# Designing a minibinder for a DUF5753 domain

The target is a DUF5753 domain-containing protein from Actinomycetes.

Target sequence: MTQHGAGEQLVVLAAAGATSITCFSGVTIPVLLRTECYAKALTRALGFAPTPDLRQDGVLPRCVFFIHEYALQTVVGGNRLMEDQVLHLLFHASSIRVVPASAGGAAAVGLDYALIQYEHEPPLVYLANWTLASDAPTVERAVHIFQRMHAVALDNERSRDVLMEYVAVYDR

Starting binder: SKGQIKFQGKSLEELKELAKSGKLKKEIKESEKEFKKEYKKGKVSEKELKKFEAFAKRLNKIVDFLKQ

Modelled complex:
Amino acid sequence: MTQHGAGEQLVVLAAAGATSITCFSGVTIPVLLRTECYAKALTRALGFAPTPDLRQDGVLPRCVFFIHEYALQTVVGGNRLMEDQVLHLLFHASSIRVVPASAGGAAAVGLDYALIQYEHEPPLVYLANWTLASDAPTVERAVHIFQRMHAVALDNERSRDVLMEYVAVYDR
Amino acid sequence: SKGQIKFQGKSLEELKELAKSGKLKKEIKESEKEFKKEYKKGKVSEKELKKFEAFAKRLNKIVDFLKQ
């Protein structure tokens, strides 16, 4: 069954005032890194009504985006759109760590996760089933997931190389 | 569970409707009431209660943005 609509916009709204954000994205490009064309095409592909972009102008906090290679492989809107989207990721390559498809079951998380940290507030976890959470077990699970992602994901330099490979794939 | 809030809306339009109707804030308030009951029973600490209150405050800000 499809994920419910614009739930990931909750991450966009929660990013206001955050000091850091750590994300895992399994099949689609992280919401914070989407080009406008990618976001619109994804909404159409999922059969949802057009959704305004809630991203605010301003400086993003320190971010680490764990992007599964499947998200780079999942075509949204066609090759030209995907090429532009991956080029946009390259501008943010210092914040990106690719989880290679060879990681297999170690990256079989089942849901996208975001751990959002604030200076004077408890951390917030977003689970892609439309859940915002602050309870200790859920925060601990999110920390464990990201420890695993740190262990299996490529470093930033190798991740940049993978992004460049996908630009070439879509340049055809 | 306690310390989690699920936004049951389906689309951004549906979430905005739930925010405008007051249903999301009502659910946040009901969750706070239940958490305070657990605190009074001694099942959660004062530190945990303060964390949940800060979480609810953050959620209310998110709901306010959804209304716009």
């Amino acid at each position: 069954m499809t994920q419910h609509g614009a739930g990931e916009q909750l991450v966009v709204l929660a990013a206001a005032g955050a000091t850091s954000i750590t994300c895992f994205s399994g099949v689609t490009i992280p919401v914070l890194l989407r080009t406008e064309c990618y976001a619109k095409a994804l909404t159409r592909a999922l059969g949802f009504a057009p959704t305004p972009d809630l991203r605010q102008d301003g400086v993003l906090p320190r971010c680490v985006f764990f992007i599964h290679e499947y998200a780079l492989q999942t075509v949204v809107g066609g090759n030209r759109l995907m090429e532009d989207q991956v080029l946009h990721l390259l501008f943010h390559a210092s914040s990106i760590r690719v989880v290679p498809a060879s990681a297999g079951g170690a990256a079989a998380v089942g849901l996208d996760y975001a751990l959002i940290q604030y200076e004077h507030e408890p951390p917030l976890v977003y689970l892609a089933n439309w859940t915002l959470a602050s309870d200790a077990p859920t925060v601990e699970r999110a920390v464990h997931i990201f420890q695993r992602m740190h262990a299996v994901a490529l470093d930033n330099e190798r991740s940049r190389d993978v992004l460049m490979e996908y630009v070439a794939v879509y340049d055809r | 569970s306690k310390g989690q809030i699920k936004f049951q809306g389906k689309s951004l339009e549906e979430l905005k409707e739930l925010a405008k109707s007051g249903k999301l804030k009502k659910e946040i308030k009901e969750s706070e009431k239940e958490f305070k009951k657990e605190y009074k029973k001694g099942k959660v600490s004062e530190k945990e209660l303060k964390k949940f209150e800060a979480f609810a405050k953050r959620l209310n800000k998110i709901v306010d943005f959804l209304k716009q």

Every structure and binding outcome here is a computational prediction, and none has been measured in the laboratory.

## Trial 1: L18M, K29E and F55H

Binder F55, in helix 3, rests against target L124, L132, A133 and S134. Binder L18 and K29, in helices 1 and 2, have no steady contact. What follows from L18M, K29E and F55H?

Result: Computed binding drops sharply, and the starting design remains the incumbent, the best so far. The variant has no reliable placement on the target. Histidine is more polar than phenylalanine, but the other two substitutions could disturb the binder's helices, so the cause is unresolved.

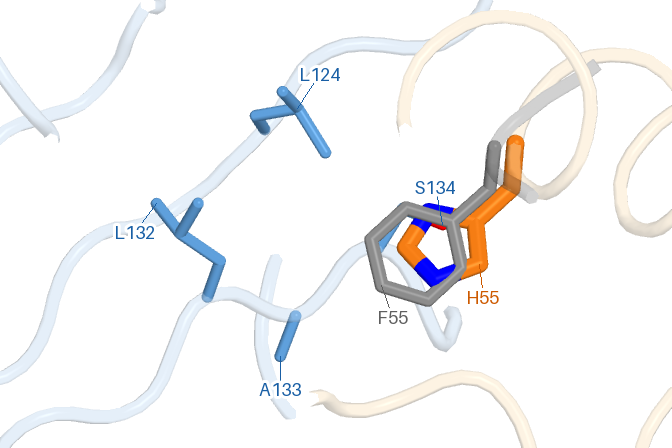
F55H beside target L124, L132, A133 and S134, with the old side chain gray, the new one orange and target residues blue. These views use one predicted model apiece and draw its polar contacts as dashes; a bond that most other predictions lack is treated as absent in the text.

## Trial 2: Q4R and F7K

Binder Q4, in the opening loop, touches target T131 and A133 and hydrogen-bonds to D135 and T138. On the binder's strand, F7 contacts target L10 and L132 and pairs its backbone with W130. How do two positive charges, Q4R and F7K, fare here?

Result: The variant is predicted to bind much more weakly and is set aside. Its position is uncertain. A charged lysine beside two target leucines is a plausible cost, though the arginine may contribute.

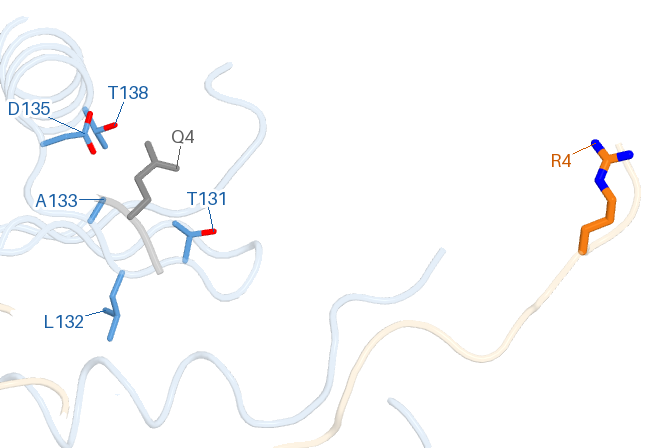
Q4R overlaid on the incumbent's pose, near target T131, A133, D135 and T138.

## Trial 3: Q4D, F55H and K67A

Q4D puts an acid where glutamine bonds to target D135 and T138. F55H again changes the ring against target L124 and L132, and K67A trims a helix 3 residue outside the interface. Which way does this combination go?

Result: Computed binding goes up, and all three substitutions enter the incumbent. Binder H55 touches target P122 and hydrogen-bonds to S134, while binder D4 lies against target D135.

The pose also shifts. Binder I5 takes over the backbone bond to target S134 from binder G3, giving up its own to target L132. Binder F7 now pairs with that leucine and leaves target L10. This realignment and histidine's polar bond may explain the gain, but no substitution earns the credit alone.

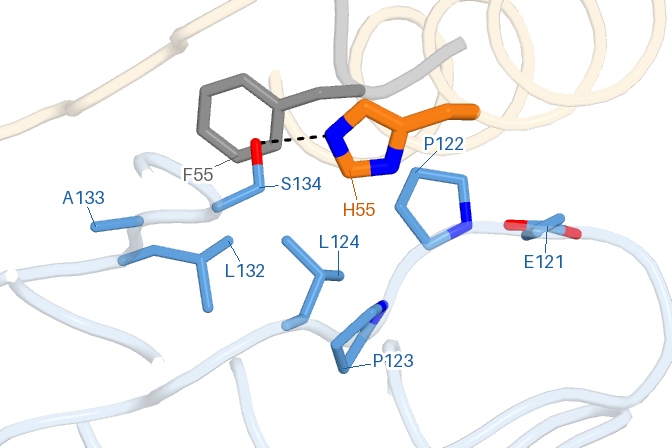
F55H among target P122, L124, L132 and S134.

## Trial 4: L12E and K26D

Binder L12, in helix 1, now leans on target A6 and W130, while binder K26, in helix 2, has no lasting target partner. What happens when L12E and K26D make both acidic?

Result: The predicted effect is positive, and both are carried forward. Binder E12 touches the same residues as the leucine and D26 stays off the interface, so the contacts do not explain the gain. Glutamate may suit a partly exposed site, its carbon stem against the target and its charge in water.

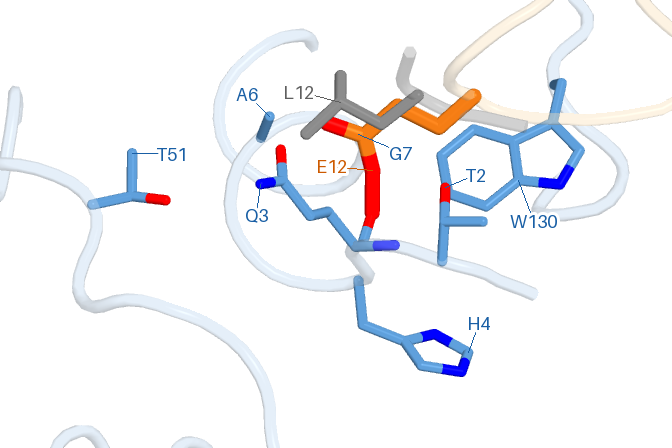
L12E near target A6, G7, T51 and W130.

## Trial 5: E12L, E14D and E38A

E12L restores leucine beside target A6 and W130. E14D and E38A shorten glutamates in helices 1 and 2 that do not engage the target. Does the exchange matter?

Result: This design is predicted to bind more weakly, so the incumbent stands. Binder L12 keeps both neighbors, while H55 loses contact with target L124. The decline fits a preference for glutamate at position 12, although aspartate at 14 could also destabilize its helix.

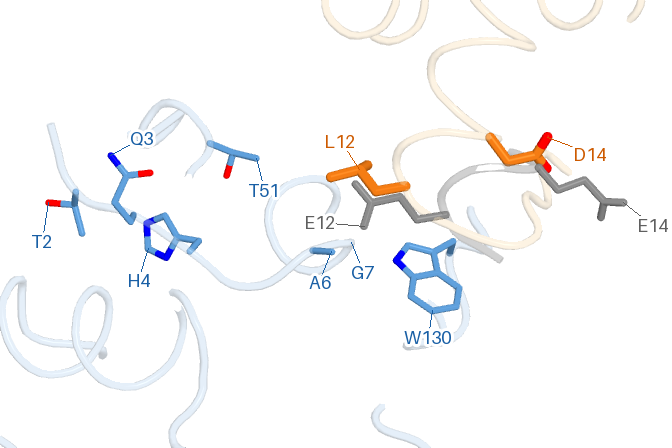
E12L and E14D, with target A6, G7, T51 and W130.

## Trial 6: F7L, E12Q and R58Y

Binder R58, in helix 3, forms a salt bridge with target E121, lies against Y118 and hydrogen-bonds to the backbone of A16. R58Y comes with F7L, at the backbone pairing with target L132, and E12Q, beside target A6 and W130. What do the three do together?

Result: Computed binding falls steeply, and none is kept. No dependable pose emerges. Tyrosine cannot form arginine's salt bridge, which makes it a reasonable suspect among the three.

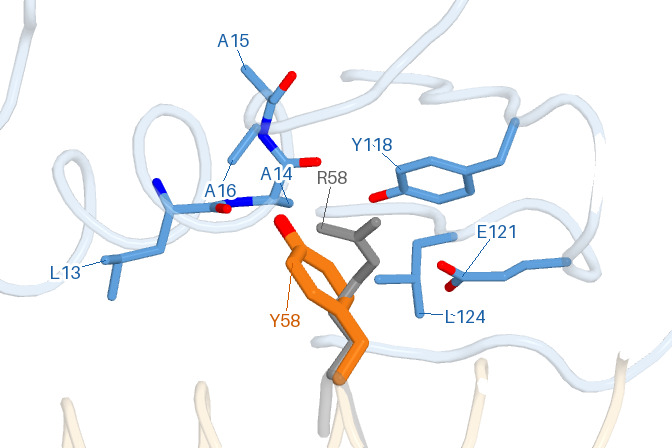
R58Y overlaid on the incumbent's pose, near target A16, Y118 and E121.

## Trial 7: E12L and F35V

E12L again removes the acid beside target A6 and W130, and F35V shrinks a helix 2 residue with no regular target contact. What should we expect?

Result: The predicted effect is strongly negative, and the incumbent is unchanged. The binder cannot be placed with confidence. E12L accompanies a milder loss in trial 5, so suspicion falls on F35V: valine is smaller, favors helices less and may weaken the binder's own fold.

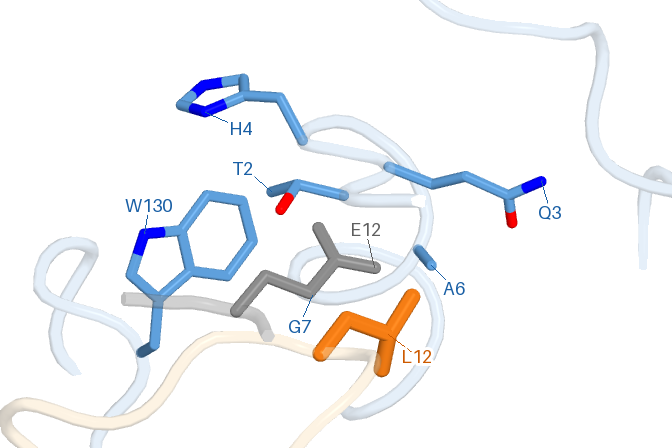
E12L beside target A6, G7 and W130.

## Trial 8: F7L and F65M

Binder F65, late in helix 3, sits against target Q9, L13 and L54, while binder F7 shares a backbone bond with target L132. How does replacing both rings, through F7L and F65M, play out?

Result: Much weaker binding is predicted, and the pair is dropped. There is no trustworthy complex to inspect. Flexible methionine may cover the target's leucines less well than a flat ring does, or losing both rings may loosen the binder.

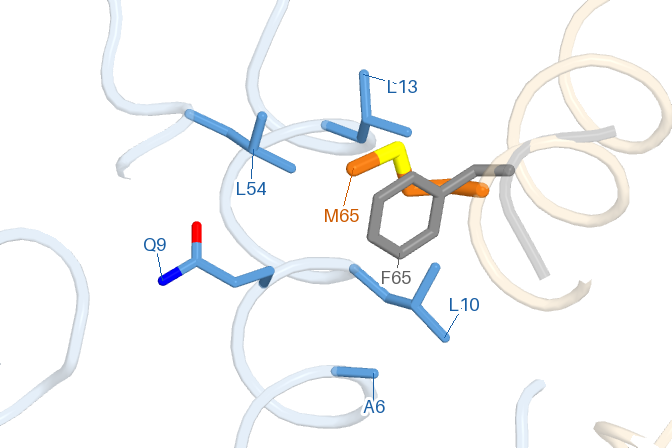
F65M among target A6, Q9, L10, L13 and L54.

## Trial 9: K10L, E12Q and L15V

Three binder residues meet target W130: loop residue K10 grazes it, while E12 and L15 press on it from helix 1. What comes of K10L, E12Q and L15V?

Result: Computed binding goes far down, leaving the incumbent in place. Binder V15 still meets target W130, but L10 and Q12 of the binder only brush the target, both near its Q3. Binder D4 shifts toward target A133 and S134, with its charge close to the like charge of target D135. Binder I5 loses its backbone pairing with target S134, suggesting that changes around the tryptophan can unsettle the neighboring strand.

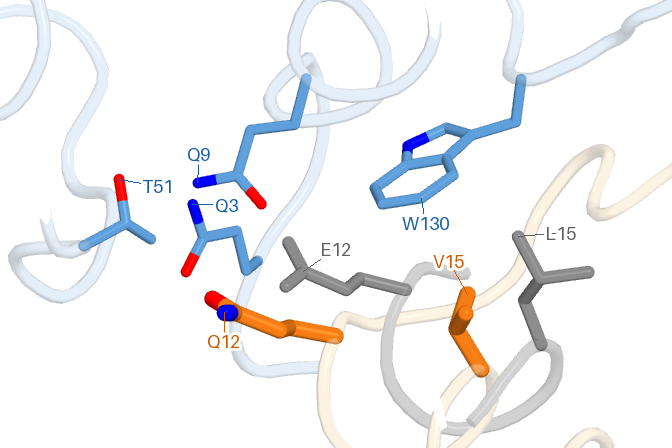
E12Q and L15V with target Q3, Q9, T51 and W130, the earlier binder overlaid on the new pose.

## Trial 10: D4R, E12Q and L15W

D4R reverses the charge next to target D135. E12Q neutralizes one neighbor of target W130, and L15W enlarges another. Where does that leave binding?

Result: It is predicted to be far weaker, and nothing is carried forward. Yet binder R4 reaches target P122, S134 and D135, binder W15 spreads over target L10, W130, T131 and L132, and binder Q12 keeps its partners. Elsewhere, binder Q8 loses a hydrogen bond to target T131, and binder L59 leaves target L124. The bulkier side chains may win local contacts at the expense of the overall fit.

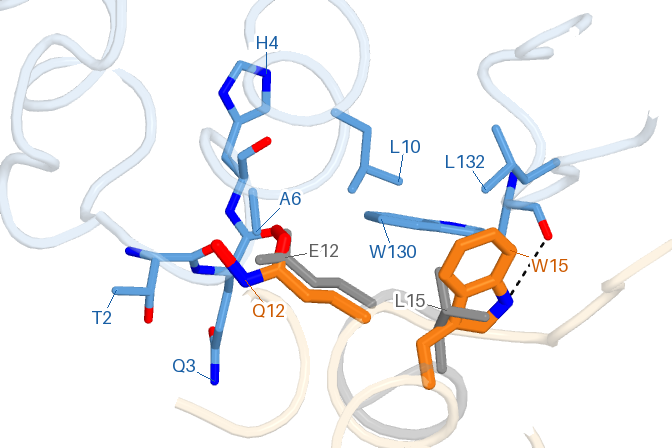
E12Q and L15W near target A6, L10, W130 and L132.

## Trial 11: D4Y and R58K

D4Y places an aromatic ring beside target D135. R58K retains the positive charge where arginine engages target A16, Y118 and E121. How does the pair compare with the incumbent?

Result: The predicted effect is large and negative, so both are discarded. The bound arrangement is uncertain. Lysine lacks arginine's flat, branched tip and may be unable to serve all those partners at once, though the tyrosine could also be responsible.

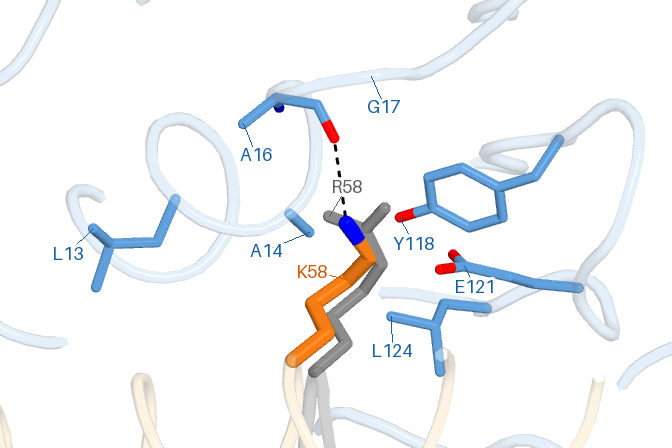
R58K facing target A16, Y118 and E121.

## Trial 12: F7L and E27I

F7L returns at the strand position paired with target L132. This time it comes with E27I, which makes a helix 2 residue outside the interface hydrophobic. What is your guess?

Result: The design is predicted to bind more tightly and becomes the incumbent. Binder L7 keeps the backbone bond, I27 makes no steady target contact, and H55 parts from target L124. These contacts offer no clear reason for the gain. Leucine is evidently acceptable here, which points to its companions, or the combinations, in trials 6 and 8.

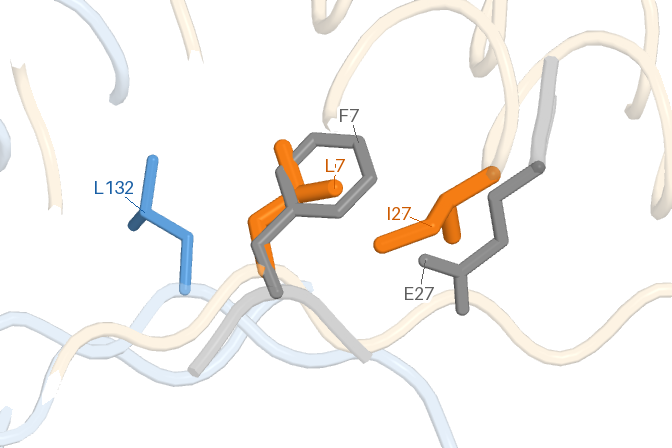
F7L and E27I, with target L132.

## Trial 13: L7V, S11M and E12W

Binder E12 now hydrogen-bonds to the backbone of target A6, besides touching A6 and W130. In the binder's adjoining loop, S11 skims target W130, while binder L7 pairs with target L132. What do L7V, S11M and E12W bring?

Result: Computed binding declines heavily, and the incumbent holds. No convincing pose is found. Tryptophan may crowd the start of helix 1, or valine may fill position 7 poorly.

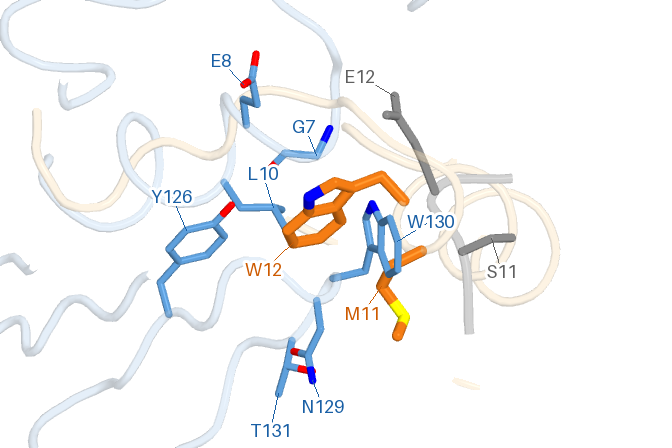
E12W and S11M overlaid on the incumbent's pose, near target G7, L10, N129 and W130.

## Trial 14: E12S and I62M

Binder I62, in helix 3, nestles against target L13 and L132. I62M makes it longer and unbranched, while E12S shortens the side chain at target A6 and W130. How does this trade turn out?

Result: Computed binding goes down, and neither is adopted. Binder S12 retains target W130 but loses A6. Binder M62 leaves target L13 and touches L10, A14, L124 and L132. Its wider reach apparently does not make up for the lost contacts.

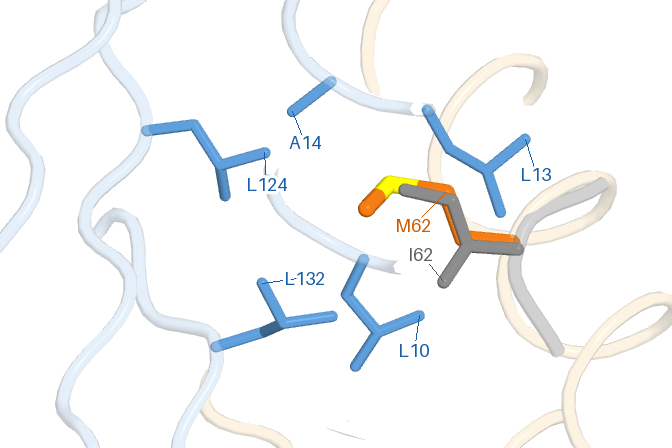
I62M among target L10, L13, A14, L124 and L132.

## Trial 15: L7A and E12Y

L7A leaves only a methyl side chain on the residue paired with target L132, and E12Y brings a ring to target A6 and W130. What is the effect of shrinking one and enlarging the other?

Result: The variant is expected to bind much more weakly and is not retained. Its contacts cannot be read reliably. Alanine can still make backbone bonds, so lost side-chain packing, a less stable strand or crowding by tyrosine are plausible causes.

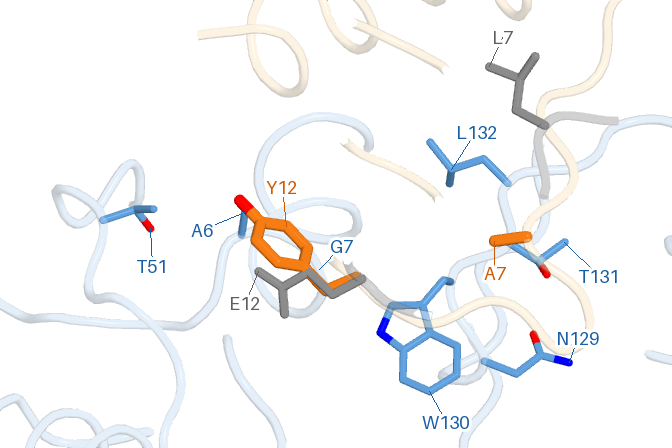
E12Y and L7A overlaid on the incumbent's pose, with target A6, W130 and L132.

## Trial 16: S1N and K6R

Binder K6 lies along target T131 and A133, whereas binder S1, at the chain's tip, has no settled partner. S1N stays polar and K6R stays positive. Does the prediction move?

Result: It moves strongly toward weaker binding, and the incumbent stays. The variant has no well-defined pose. Arginine's broader tip may fit poorly across the paired strands, but the contacts do not account for so large a loss.

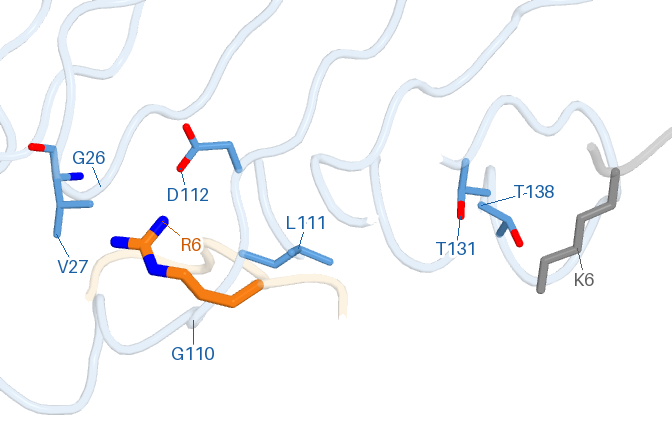
K6R overlaid on the incumbent's pose, near target V27, D112, T131 and T138.

## Trial 17: G9P and L66V

Binder G9, in the loop after the strand, makes a backbone hydrogen bond with target W130. Binder L66, in helix 3, touches target L10. How do a stiffer loop and a shorter side chain, G9P and L66V, fare?

Result: Predicted binding is far weaker, and both are left behind. The binder's placement is doubtful. Proline has no backbone NH and cannot adopt many of glycine's conformations, so it may distort the loop, while valine may fall short of target L10.

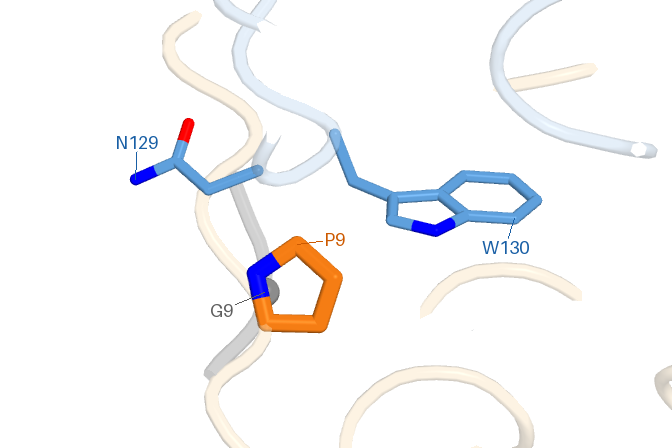
G9P beside target N129 and W130.

## Trial 18: I5K and L15Y

Binder I5 bonds through its backbone to target S134, and binder L15 rests on target W130. I5K adds a charge just before the strand, and L15Y adds a ring to helix 1. What happens?

Result: The predicted effect is markedly negative, and the pair is rejected. No credible complex emerges. Lysine may support an extended backbone less well than isoleucine, and tyrosine may be too bulky, but the two effects cannot be separated.

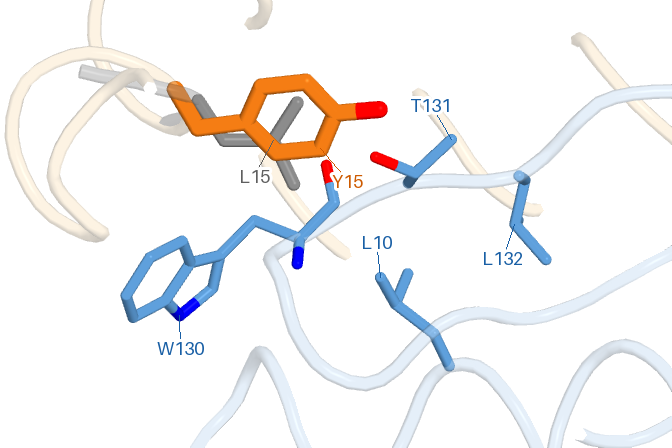
L15Y overlaid on the incumbent's pose, near target L10, W130, T131 and L132.

## The final design

The best design comes from trial 12 and is predicted to bind much more tightly than the start. It carries Q4D, F7L, L12E, K26D, E27I, F55H and K67A.

Final binder: SKGDIKLQGKSEEELKELAKSGKLKDIIKESEKEFKKEYKKGKVSEKELKKFEAHAKRLNKIVDFLAQ

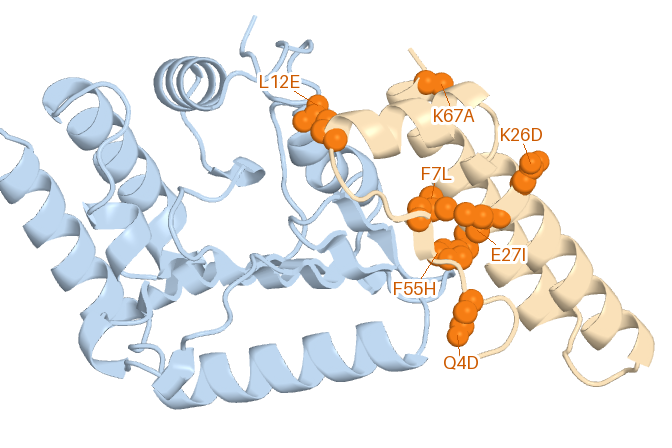
The final complex, with the target pale blue, the binder pale orange and side chains that differ from the start as orange spheres.

## What does this target want from a binder?

The predictions favor a short extended segment whose backbone pairs with the target: binder I5 with target S134, binder L7 with target L132, and binder G9 with target W130. Between them, binder K6 and Q8 lie against target T131. Position 7 appears to suit a sizable hydrophobic residue, leucine or phenylalanine, and position 9 a flexible glycine.

In helix 1, the favored residues beside target W130 are glutamate at 12 and leucine at 15. Every variant replacing either has lower computed binding, although each also carries other substitutions.

Helix 3 supplies two kinds of chemistry. On the polar side, binder H55 hydrogen-bonds to target S134, and binder R58 links target A16, Y118 and E121. Further along, hydrophobic L59, I62, F65 and L66 of the binder cover target L10, L13, L54, L124 and L132.

The predictions argue against lysine or small residues at binder position 7, proline at 9, aromatic rings at 12 or 15, and replacing R58 or F65. They also suggest care with I5, K6 and even F35, which lies off the interface. These cautions all come from combined substitutions. Overall, the predictions favor preserving the strand pairing and helix packing together over adding contacts with a larger side chain.